Improving a minibinder against a 4-vinyl reductase domain protein, round by round

The target is a 4-vinyl reductase 4VR domain-containing protein from Nitrososphaerota, and the sequence shown may be only one domain of it. The binder is a minibinder of 64 residues, built mainly from two helices joined by a loop.

Target sequence: MYRSTLSVNGEIAKELLALAREKNMTLFSLTNQILETAILLMKMGVDFQGLRNLVGVMKILRDVDAVVIPSDFLDKLILELYKNNAKDLQNAFKQIGIELAEYFKLEAMDIEKLVSLAQTLSNFFPLKRVSLRRLNHTTYELSAVGVGGRIESTTCVYYFVEGVLEKYGLEIQDKTISKGLINVKFSEKF

Starting binder sequence: REIDLSHPEERKAFDEIVRPARAVLEAERDSGGGSSLPFLYFLQSLSKLYQKQLAEVEEEERRQ

Computed backbone of the complex, before any changes:
């Protein structure tokens, strides 16, 4: 095992030493684990802003008590519920979007920051993409790909997005929904 | 792992989830639809229920 010397800001070094003492680790061990993890994340496409965004993402996931379920299972559940409860389900996803946006706002004050957090999360899901484009001073275009394996699922994701956008004080001007794809144009209210 | 609804035991396990999900969704509708917290909490519990039921189906298949 080779050792090498790196120069760091004195205040950062002080924080590293304090943290190492708190966790009963050597400065060497803590520093290597932090750097190794950061390097791995950056190789996966997470830049410096992405590293800071991960804290926000983890806080959101913890605050909402997020769980992971297979997308195939969710697609099938949504399909079954759509048969006689399509409007109820659409409204439920919208209301969930409105309610969860309260937690999103704790880490992302505006929609640009929220999409930045979502893009950081999407780096772990190569078939899913989200992007936001500013069309002018007050108008945006949101595109999401890989969202739902059936049109019913994608439609539910749209209503979730609608609820979130409404909670951020944004007005939807146009939408396109197709299997796995959502495109939404929206604007700030004056 | 994908669920195979053509498999009788997997269909049965899936139906055991659909029935209460529909009931919660309809209860939210009947209460005026002001909050979907009960449905959200049900969705949050689904991962545990689904994994438990699927594991039981896989164990039965291995024993046969």
């Amino acid at each position: 095992m080779y050792r090498s010397t790196l120069s760091v800001n004195g205040e950062i070094a002080k924080e590293l030493l304090a943290l190492a003492r708190e966790k009963n680790m050597t400065l060497f061990s803590l520093t290597n684990q932090i750097l190794e993890t950061a390097i791995l994340l950056m190789k996966m496409g997470v830049d410096f802003q992405g590293l800071r965004n991960l804290v926000g993402v983890m806080k959101i996931l913890r605050d909402v008590d997020a769980v992971v379920i297979p997308s195939d299972f969710l697609d099938k559940l949504i399909l079954e519920l759509y048969k006689n409860n399509a409007k109820d389900l659409q409204n439920a996803f919208k209301q969930i979007g409105i309610e969860l946006a309260e937690y999103f706002k704790l880490e992302a004050m505006d929609i640009e920051k929220l999409v930045s957090l979502a893009q950081t999360l999407s780096n772990f899901f190569p078939l899913k993409r989200v992007s936001l484009r500013r069309l002018n001073h007050t108008t945006y275009e949101l595109s999401a790909v890989g969202v739902g394996g059936r049109i019913e699922s994608t439609t539910c994701v749209y209503y979730f997005v609608e609820g979130v956008l409404e909670k951020y004080g944004l007005e939807i001007q146009d939408k396109t929904i197709s299997k796995g794809l959502i495109n939404v144009k929206f604007s700030e209210k004056f | 792992r994908e669920i195979d609804l053509s498999h009788p035991e997997e269909r049965k396990a899936f139906d055991e989830i659909v029935r209460p999900a529909r009931a919660v969704l309809e209860a939210e509708r009947d209460s005026g639809g002001g909050s979907s917290l009960p449905f959200l909490y049900f969705l949050q519990s689904l991962s545990k229920l689904y994994q438990k039921q699927l594991a039981e189906v896989e164990e039965e298949e291995r024993r046969q």

The site on the target is mostly helical. Its helices present Val64, Asp72, Phe73, Leu74, Lys76, Leu77, Glu80, Leu81, Asn84, Asn85, Asp88, Leu89, Asn91, Ala92, Phe93, Gln95, Ile96, Glu99 and Leu100, while Asp65, Val67, Val68, Ile69 and Pro70 lie in loops. It is therefore a greasy surface edged with acidic residues. In the starting model, helix 1 of the binder ran along the stretch from target Phe73 to Leu89, with Phe14, Ala21 and Leu25 against the surface and Arg11, Arg22 and Arg29 reaching for polar or acidic groups. Helix 2 placed Phe39, Leu40, Gln44 and Tyr50 on the rest.

Structures and outcomes alike were computed from models and interface scores; nothing here was measured in an experiment. Each round applied one or more edits to the running best, which was replaced only when the new version ranked above it.

Round 1 tested p.Arg1Ala/p.Arg11Met/p.Ala21Gly. In the starting design, Arg1, in the leading loop, made only slight contact with target Pro70. Arg11, on helix 1, formed a salt bridge with target Glu80, and Ala21, further along that helix, rested on target Leu81. The combination was computed to be strongly unfavorable, so the starting design remained the running best. The model could not settle on a reliable placement, which leaves no new contacts to read. Methionine has no charge to offer Glu80, which may have contributed, but the three edits cannot be separated here.

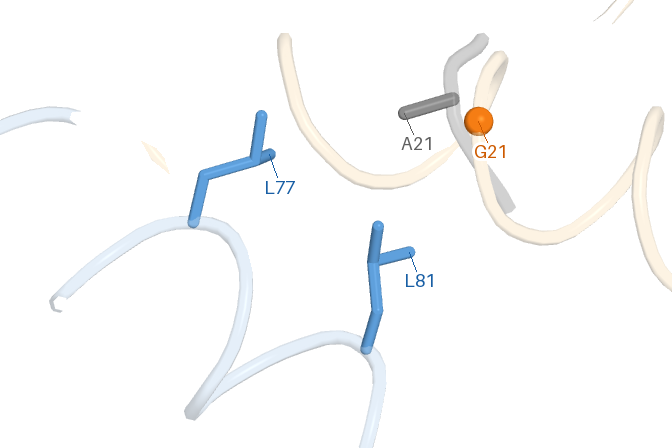
The p.Ala21Gly edit on the binder, with the old side chain in gray, the new residue in orange and target residues Leu77 and Leu81 in blue. In every panel, a dashed line is a polar contact in that particular model; the discussion ignores those that don't recur across predictions.

Round 2 took up position 11 by itself, with p.Arg11Glu. The arginine being replaced was the one paired with target Glu80. On its own, this edit was computed to be strongly unfavorable, and the running best did not change. No trustworthy pose came back. The likely reason is charge: glutamate would set a negative group near the negative Glu80, where the arginine had been attracted to it.

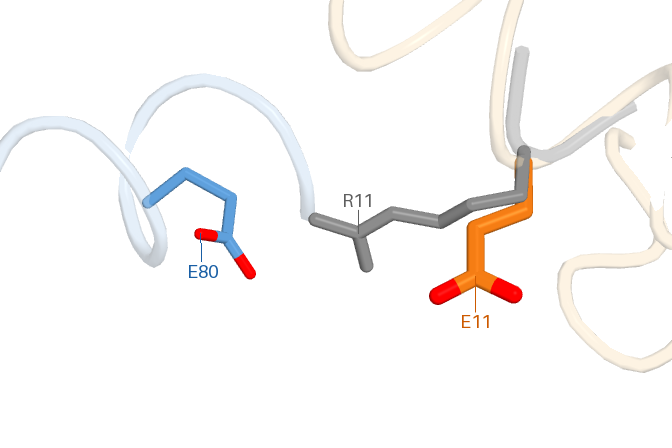
The p.Arg11Glu edit on helix 1 of the binder, shown with target Glu80.

Round 3 combined p.Arg22Thr/p.Gln44His. Arg22, on helix 1, used its side chain to hydrogen-bond with the backbone of target Glu80 and with target Asn85. Gln44, on helix 2, did something similar at the other side of the site, its side chain bonding to the backbone of target Val64 and Asp65. The pair was computed to be strongly unfavorable and was set aside. The modelled complex was too uncertain to show what replaced those bonds. Threonine is much shorter than arginine and probably could not reach as far, though the histidine may share the blame.

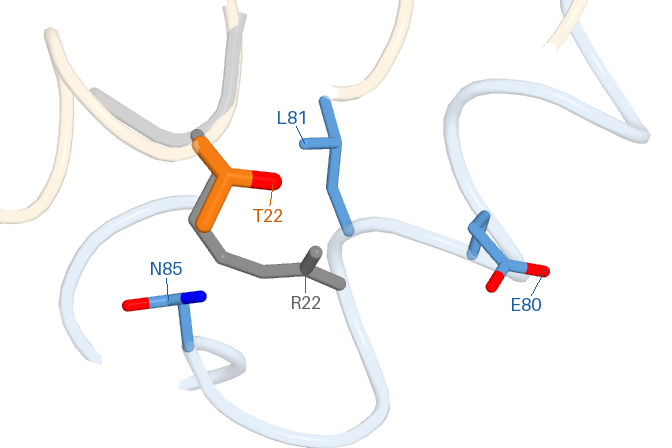
The p.Arg22Thr edit on helix 1 of the binder, with target residues Glu80, Leu81 and Asn85.

Round 4 moved to helix 2 with p.Phe39Met/p.Leu43Phe. Phe39 lay against target Leu89 and Ala92. Leu43 had only light contact with target Val67, Leu77 and Ile96. The result was computed to be strongly unfavorable, leaving the starting design in place. Again the prediction offered no dependable arrangement. Both edits kept the surface greasy, so loss of hydrophobic character is not the explanation; the changed size and shape of the side chains may be, but that is only an inference.

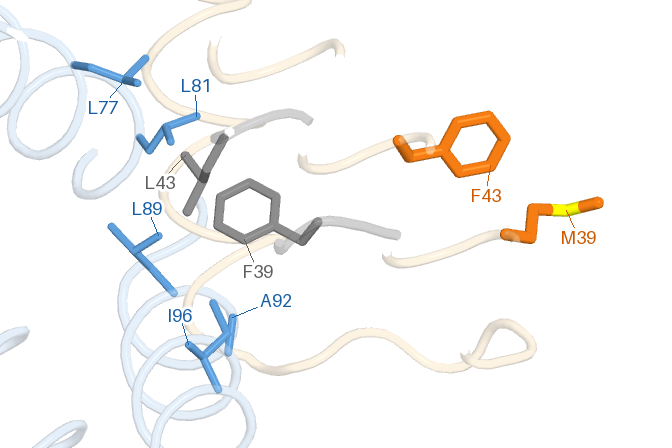
The p.Phe39Met and p.Leu43Phe edits laid onto the earlier design's pose, with target residues Leu77, Leu81, Leu89, Ala92 and Ile96.

Round 5 brought p.Leu43Phe back in new company, as p.Leu25Asp/p.Leu43Phe/p.Gln51Met. Leu25, on helix 1, packed against target Asn85, Asp88 and Leu89. Leu43 had the light contacts already described, and Gln51, on helix 2, had no lasting contact with the target. This set too was computed to be strongly unfavorable, and the running best stood. No firm pose emerged. Aspartate brings a negative charge to a place beside target Asp88 and gives up leucine's greasy surface, which is a plausible cause, though not one the round isolates.

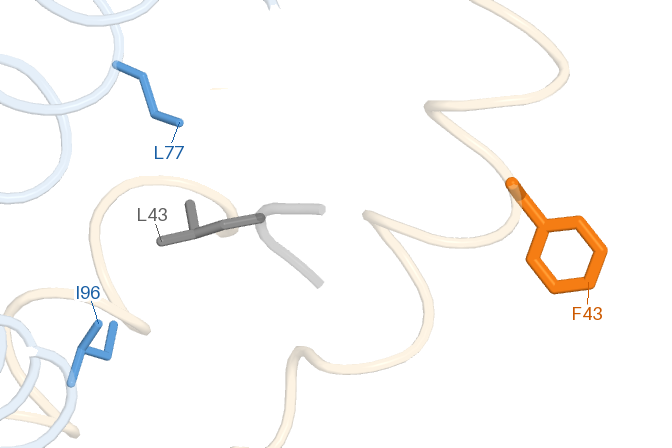
The p.Leu43Phe edit laid onto the earlier design's pose, with target residues Leu77 and Ile96.

Round 6 tried p.Arg11His/p.Ser35Phe/p.Leu43Tyr. Arg11 still held its salt bridge to target Glu80, Leu43 still touched its neighbors lightly, and Ser35, in the loop between the helices, hydrogen-bonded to target Glu99. Together the edits were computed to be strongly unfavorable, so nothing was carried forward. The binding arrangement was left unresolved. Phenylalanine's side chain cannot form the hydrogen bond that serine made, which may be part of the answer.

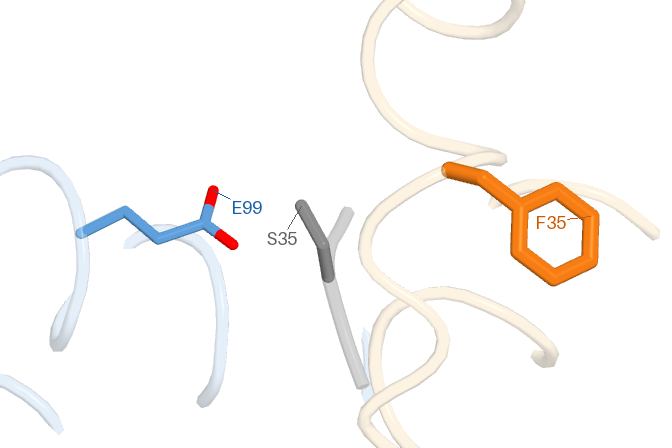
The p.Ser35Phe edit laid onto the earlier design's pose, with target Glu99.

Round 7 was a single edit, p.Ala21Asp. This alanine sat on helix 1 with its small side chain against target Leu81. The swap was computed to be strongly unfavorable, and the starting design was kept. The model lost confidence in where the binder sat. Aspartate is both larger and charged, and a charge facing a leucine is a poor match, so polarity is the likely problem.

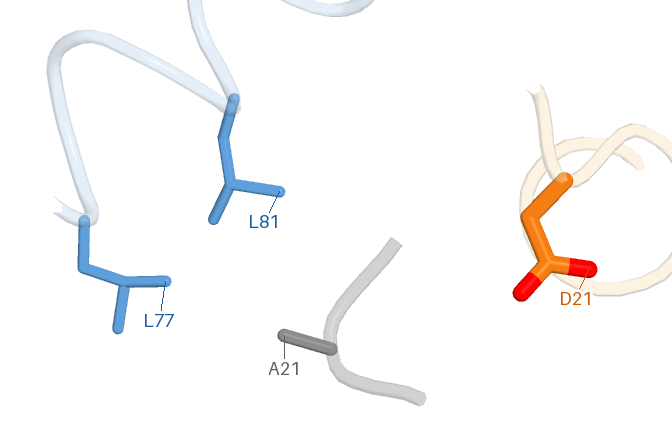
The p.Ala21Asp edit laid onto the earlier design's pose, with target residues Leu77 and Leu81.

Round 8 joined p.Arg11Lys/p.Leu25His/p.Gly34Arg. The arginine was paired with target Glu80, the leucine packed on target Asn85, Asp88 and Leu89, and Gly34, in the loop, only grazed target Gln95 and Glu99. The trio was computed to be strongly unfavorable and was not kept. Once more there was no believable pose to inspect. The lysine preserved the positive charge at position 11, so charge loss there cannot be the cause; histidine, more polar than leucine, may have suited the surface less well.

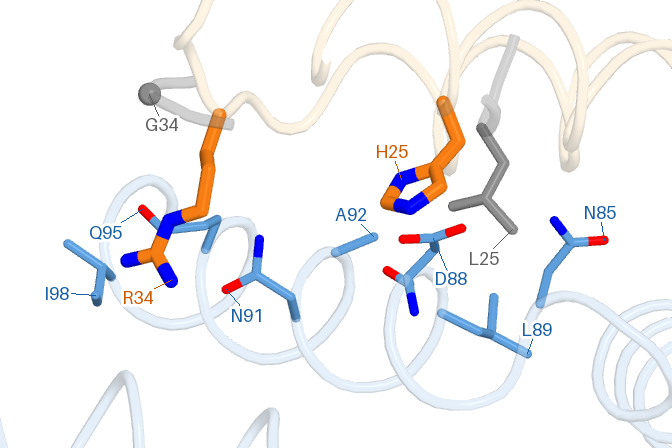
The p.Leu25His and p.Gly34Arg edits laid onto the earlier design's pose, with target residues Asn85, Asp88, Leu89, Asn91, Ala92, Gln95 and Ile98.

Round 9 made p.Glu9Ile/p.Ser36Tyr. Glu9, on helix 1, had no steady contact with the target. Ser36, in the loop, met target Glu99 through a hydrogen bond from its own backbone. This pair was computed to be favorable, and it became the running best. Ile9 still touched nothing, whereas Tyr36 kept the backbone bond to Glu99, added a hydrogen bond to target Asn91 and packed on target Ala92, Gln95 and Ile96. Elsewhere, some contacts of helix 2 shifted and Ala21 lost its hold on Leu81. The larger aromatic side chain probably explains much of the gain, although Ile9 was never tested apart from it.

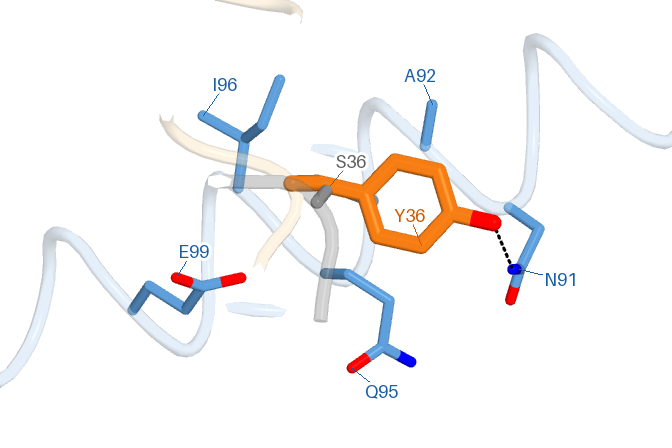
The p.Ser36Tyr edit in the loop of the binder, with target residues Asn91, Ala92, Gln95, Ile96 and Glu99.

Round 10 worked from that design with p.Arg11Glu/p.Arg29Glu/p.Tyr36Glu. Arg11 was bridged to target Glu80, Arg29, on helix 1, to target Asp88, and Tyr36 had the contacts just described. All three together were computed to be strongly unfavorable, and the round 9 design stayed on as the running best. No clear interface survived in the prediction. Swapping two positive charges for negative ones beside acidic target residues would be expected to cause repulsion, but the share due to losing Tyr36 is unknown.

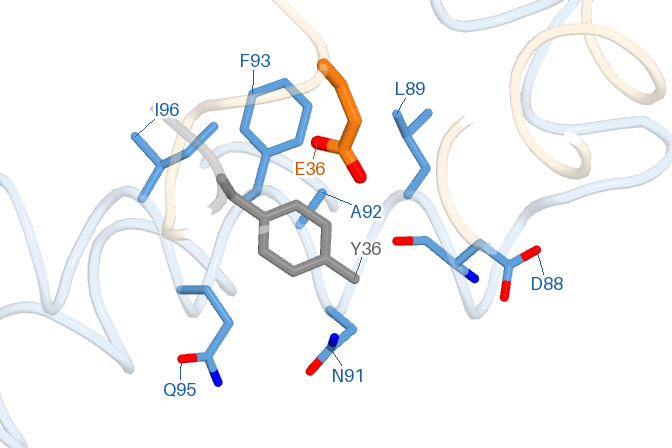
The p.Tyr36Glu edit laid onto the earlier design's pose, with target residues Asp88, Leu89, Asn91, Ala92, Phe93, Gln95 and Ile96.

Round 11 paired p.Phe14Val/p.Tyr50Arg. Phe14, on helix 1, spread over target Phe73, Lys76, Leu77 and Glu80, and Tyr50, on helix 2, lay against the same Phe73. The change was computed to be strongly unfavorable and was dropped. The resulting placement could not be trusted. Both edits removed an aromatic ring from around target Phe73, one for a smaller side chain and one for a charged one, and that shared loss is a reasonable suspect.

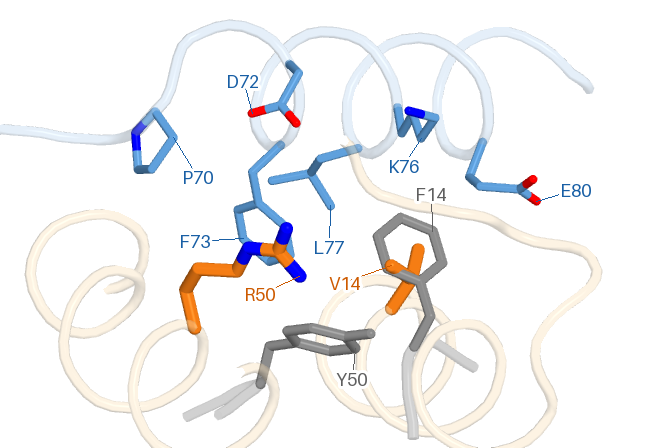
The p.Phe14Val and p.Tyr50Arg edits, with target residues Pro70, Asp72, Phe73, Lys76, Leu77 and Glu80.

Round 12 changed only the leading loop, with p.Ile3Phe. Ile3 hydrogen-bonded through its backbone to target Asp72 and Lys76, and its side chain packed on target Phe73 and Lys76. The edit was computed to be strongly unfavorable, so isoleucine remained. Nothing definite could be read from the new model. Phenylalanine is just as greasy but bulkier, which suggests that size was the trouble.

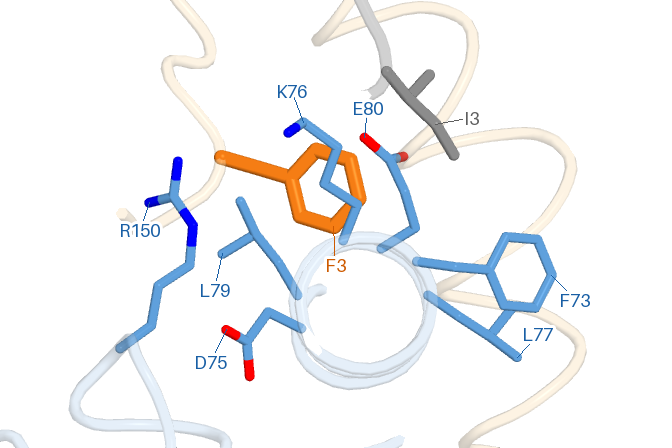
The p.Ile3Phe edit laid onto the earlier design's pose, with target residues Phe73, Asp75, Lys76, Leu77, Leu79, Glu80 and Arg150.

Round 13 returned to helix 2 with p.Phe39Ile/p.Gln44Tyr. Phe39 packed on target Leu89 and Ala92, and Gln44 in this running best packed on target Val67 and Ile69. The two edits were computed to be strongly unfavorable, and the design from round 9 held its place. The pose was again indeterminate. Isoleucine has no aromatic ring and tyrosine is bulkier than glutamine; either could matter, and the round does not say which.

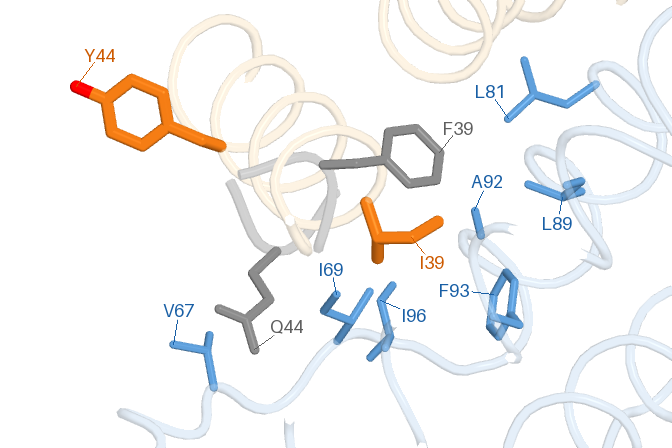
The p.Phe39Ile and p.Gln44Tyr edits laid onto the earlier design's pose, with target residues Val67, Ile69, Leu81, Leu89, Ala92, Phe93 and Ile96.

Round 14 made one edit away from the contact surface, p.Pro20Lys. Pro20 lay on helix 1 and had no steady contact with the target. The substitution was computed to be favorable and became part of the running best. Lys20 did not touch the target either. Around it, Ala21 and Phe39 now packed on target Leu81 and Gln44 regained its bond to the backbone of Val64, while Tyr36 lost its backbone bond to Glu99 and Leu37 and Leu40 let go of Leu100. These mixed shifts do not settle the matter. Lysine generally suits a helix better than proline, so a steadier helix 1 is one possible reason.

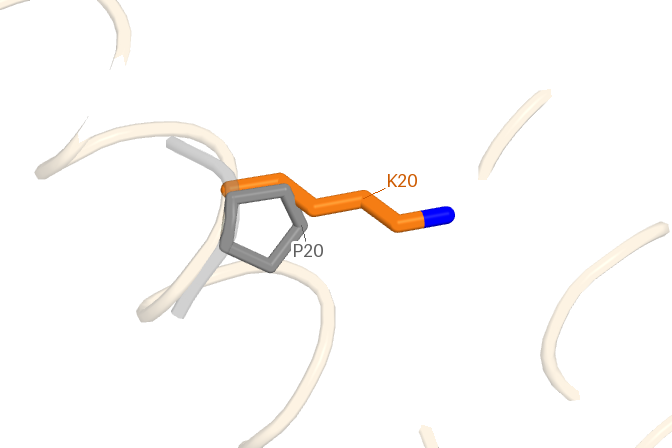
The p.Pro20Lys edit on helix 1 of the binder, where no target residue is close enough to be drawn.

Round 15 tested p.Leu25Ile alone. The leucine was packing on target Asp88 and Leu89. This modest swap was computed to be unfavorable, though less severely than many before it, and leucine was retained. Ile25 kept Asp88 but traded Leu89 for Leu81. The two side chains are equally greasy and equal in size, so their different branching probably accounts for the altered packing.

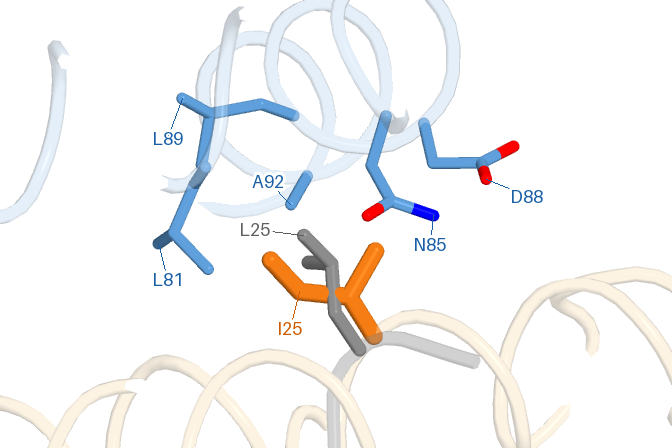
The p.Leu25Ile edit on helix 1 of the binder, with target residues Leu81, Asn85, Asp88, Leu89 and Ala92.

Round 16 applied p.Pro38Gly/p.Gln51Arg/p.Gln53Ala, all on helix 2. None of the three old residues had a steady contact with the target. The set was computed to be favorable, and all three edits were carried forward. None of the new residues touched the target either, so the contacts do not explain the gain, and nothing shows which edit was responsible.

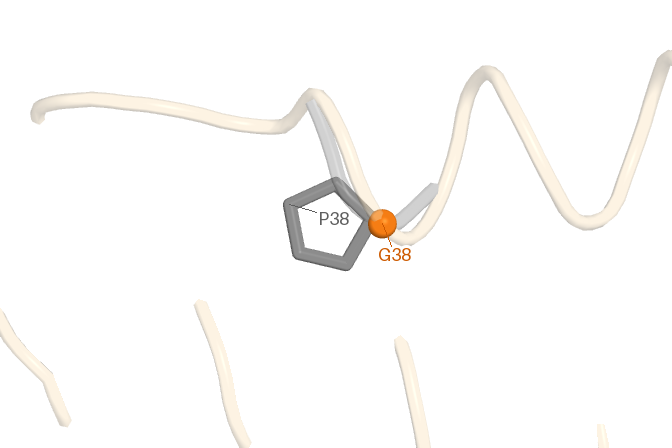
The p.Pro38Gly edit on helix 2 of the binder, where no target residue is close enough to be drawn.

Round 17 isolated position 44 with p.Gln44Ser. Gln44 was bonding through its side chain to the backbone of target Val64 and Asp65 and packing on target Val67. Its replacement was computed to be unfavorable, and the round 16 design remained the running best. Ser44 kept only faint contact with target Val67 and Ile69, and the hydrogen bonds were gone, while Ala21 picked up contact with target Leu77. Serine is polar but short, and it probably could not reach.

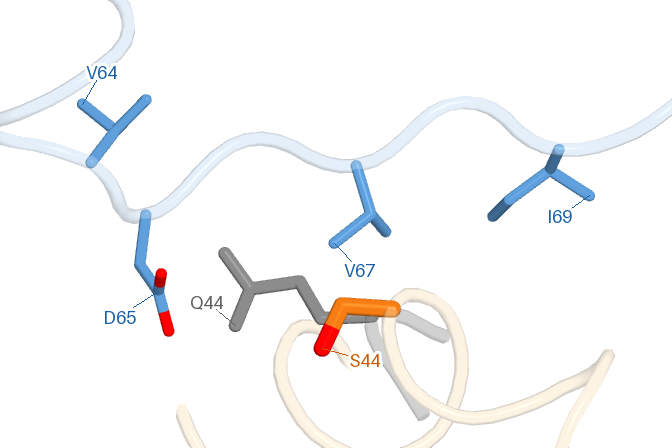
The p.Gln44Ser edit on helix 2 of the binder, with target residues Val64, Asp65, Val67 and Ile69.

Round 18 combined p.Arg11Lys/p.Phe39Tyr. By this stage Arg11 no longer had a steady contact with the target, while Phe39 packed on target Leu81, Leu89 and Ala92. The pair was computed to be strongly unfavorable and was not adopted. Lys11 touched nothing. Tyr39 kept Ala92 and gained Ile96 but lost both leucines, and Tyr36 gave up Asn91, Ala92 and Gln95 for Glu99. Tyrosine's polar hydroxyl may fit poorly in so greasy a spot.

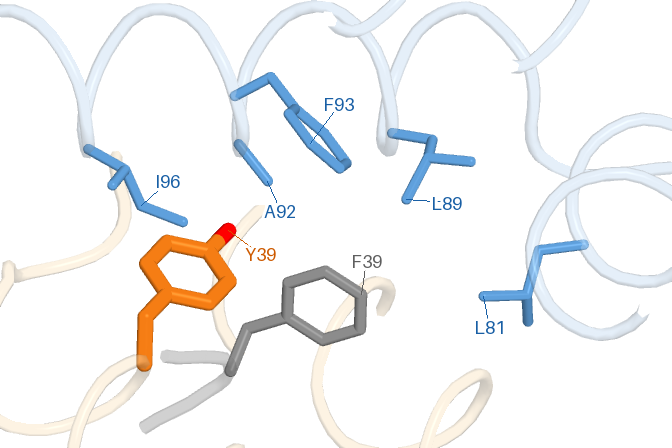
The p.Phe39Tyr edit on helix 2 of the binder, with target residues Leu81, Leu89, Ala92, Phe93 and Ile96.

The overall best was therefore the design from round 16, which carries p.Glu9Ile/p.Pro20Lys/p.Ser36Tyr/p.Pro38Gly/p.Gln51Arg/p.Gln53Ala. Compared with the starting design, it was computed to be strongly favorable, with a confidently predicted interface.

Best binder sequence: REIDLSHPIERKAFDEIVRKARAVLEAERDSGGGSYLGFLYFLQSLSKLYRKALAEVEEEERRQ

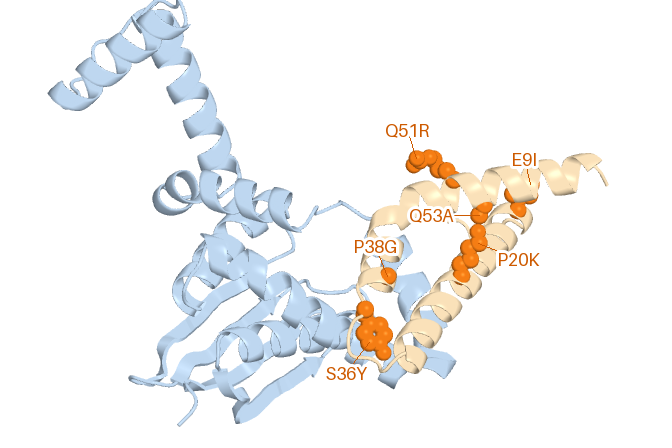
The whole final complex, with the target in pale blue, the binder in pale orange and the side chains that differ from the start as orange spheres.

What the predictions favor for this target is a greasy core of well-fitted side chains with polar and positive groups around it. On helix 1, Phe14 covers target Phe73 and Leu77, Ala21 sits small against Leu81, and Leu25 packs by Leu89. Single edits argue against aspartate at 21 and isoleucine at 25. On helix 2, Phe39 belongs against Leu81, Leu89 and Ala92; methionine, isoleucine and tyrosine all fared badly there, though always alongside another edit. In the leading loop, Ile3 is preferred to the bulkier phenylalanine.

The polar positions need reach as well as the right charge. Gln44 bonds to the backbone of Val64 and Asp65, and serine was a poor substitute. Arg22 serves Glu80 and Asn85, and Arg29 pairs with Asp88, although neither was tested alone. Glutamate at position 11 is best avoided, even though Arg11 has no steady contact in the final model. In the loop, a tyrosine at 36 is favored for its packing on Ala92 and Gln95, with the caution that it arrived together with Ile9.

Positions that never touch the target still deserve attention: lysine at 20 helped by itself, and the changes at 38, 51 and 53 helped as a group, for reasons the contacts do not reveal. Glu2 remains close to target Asp72, a like charge that no round examined. Whether any of these designs binds at all is still an open question.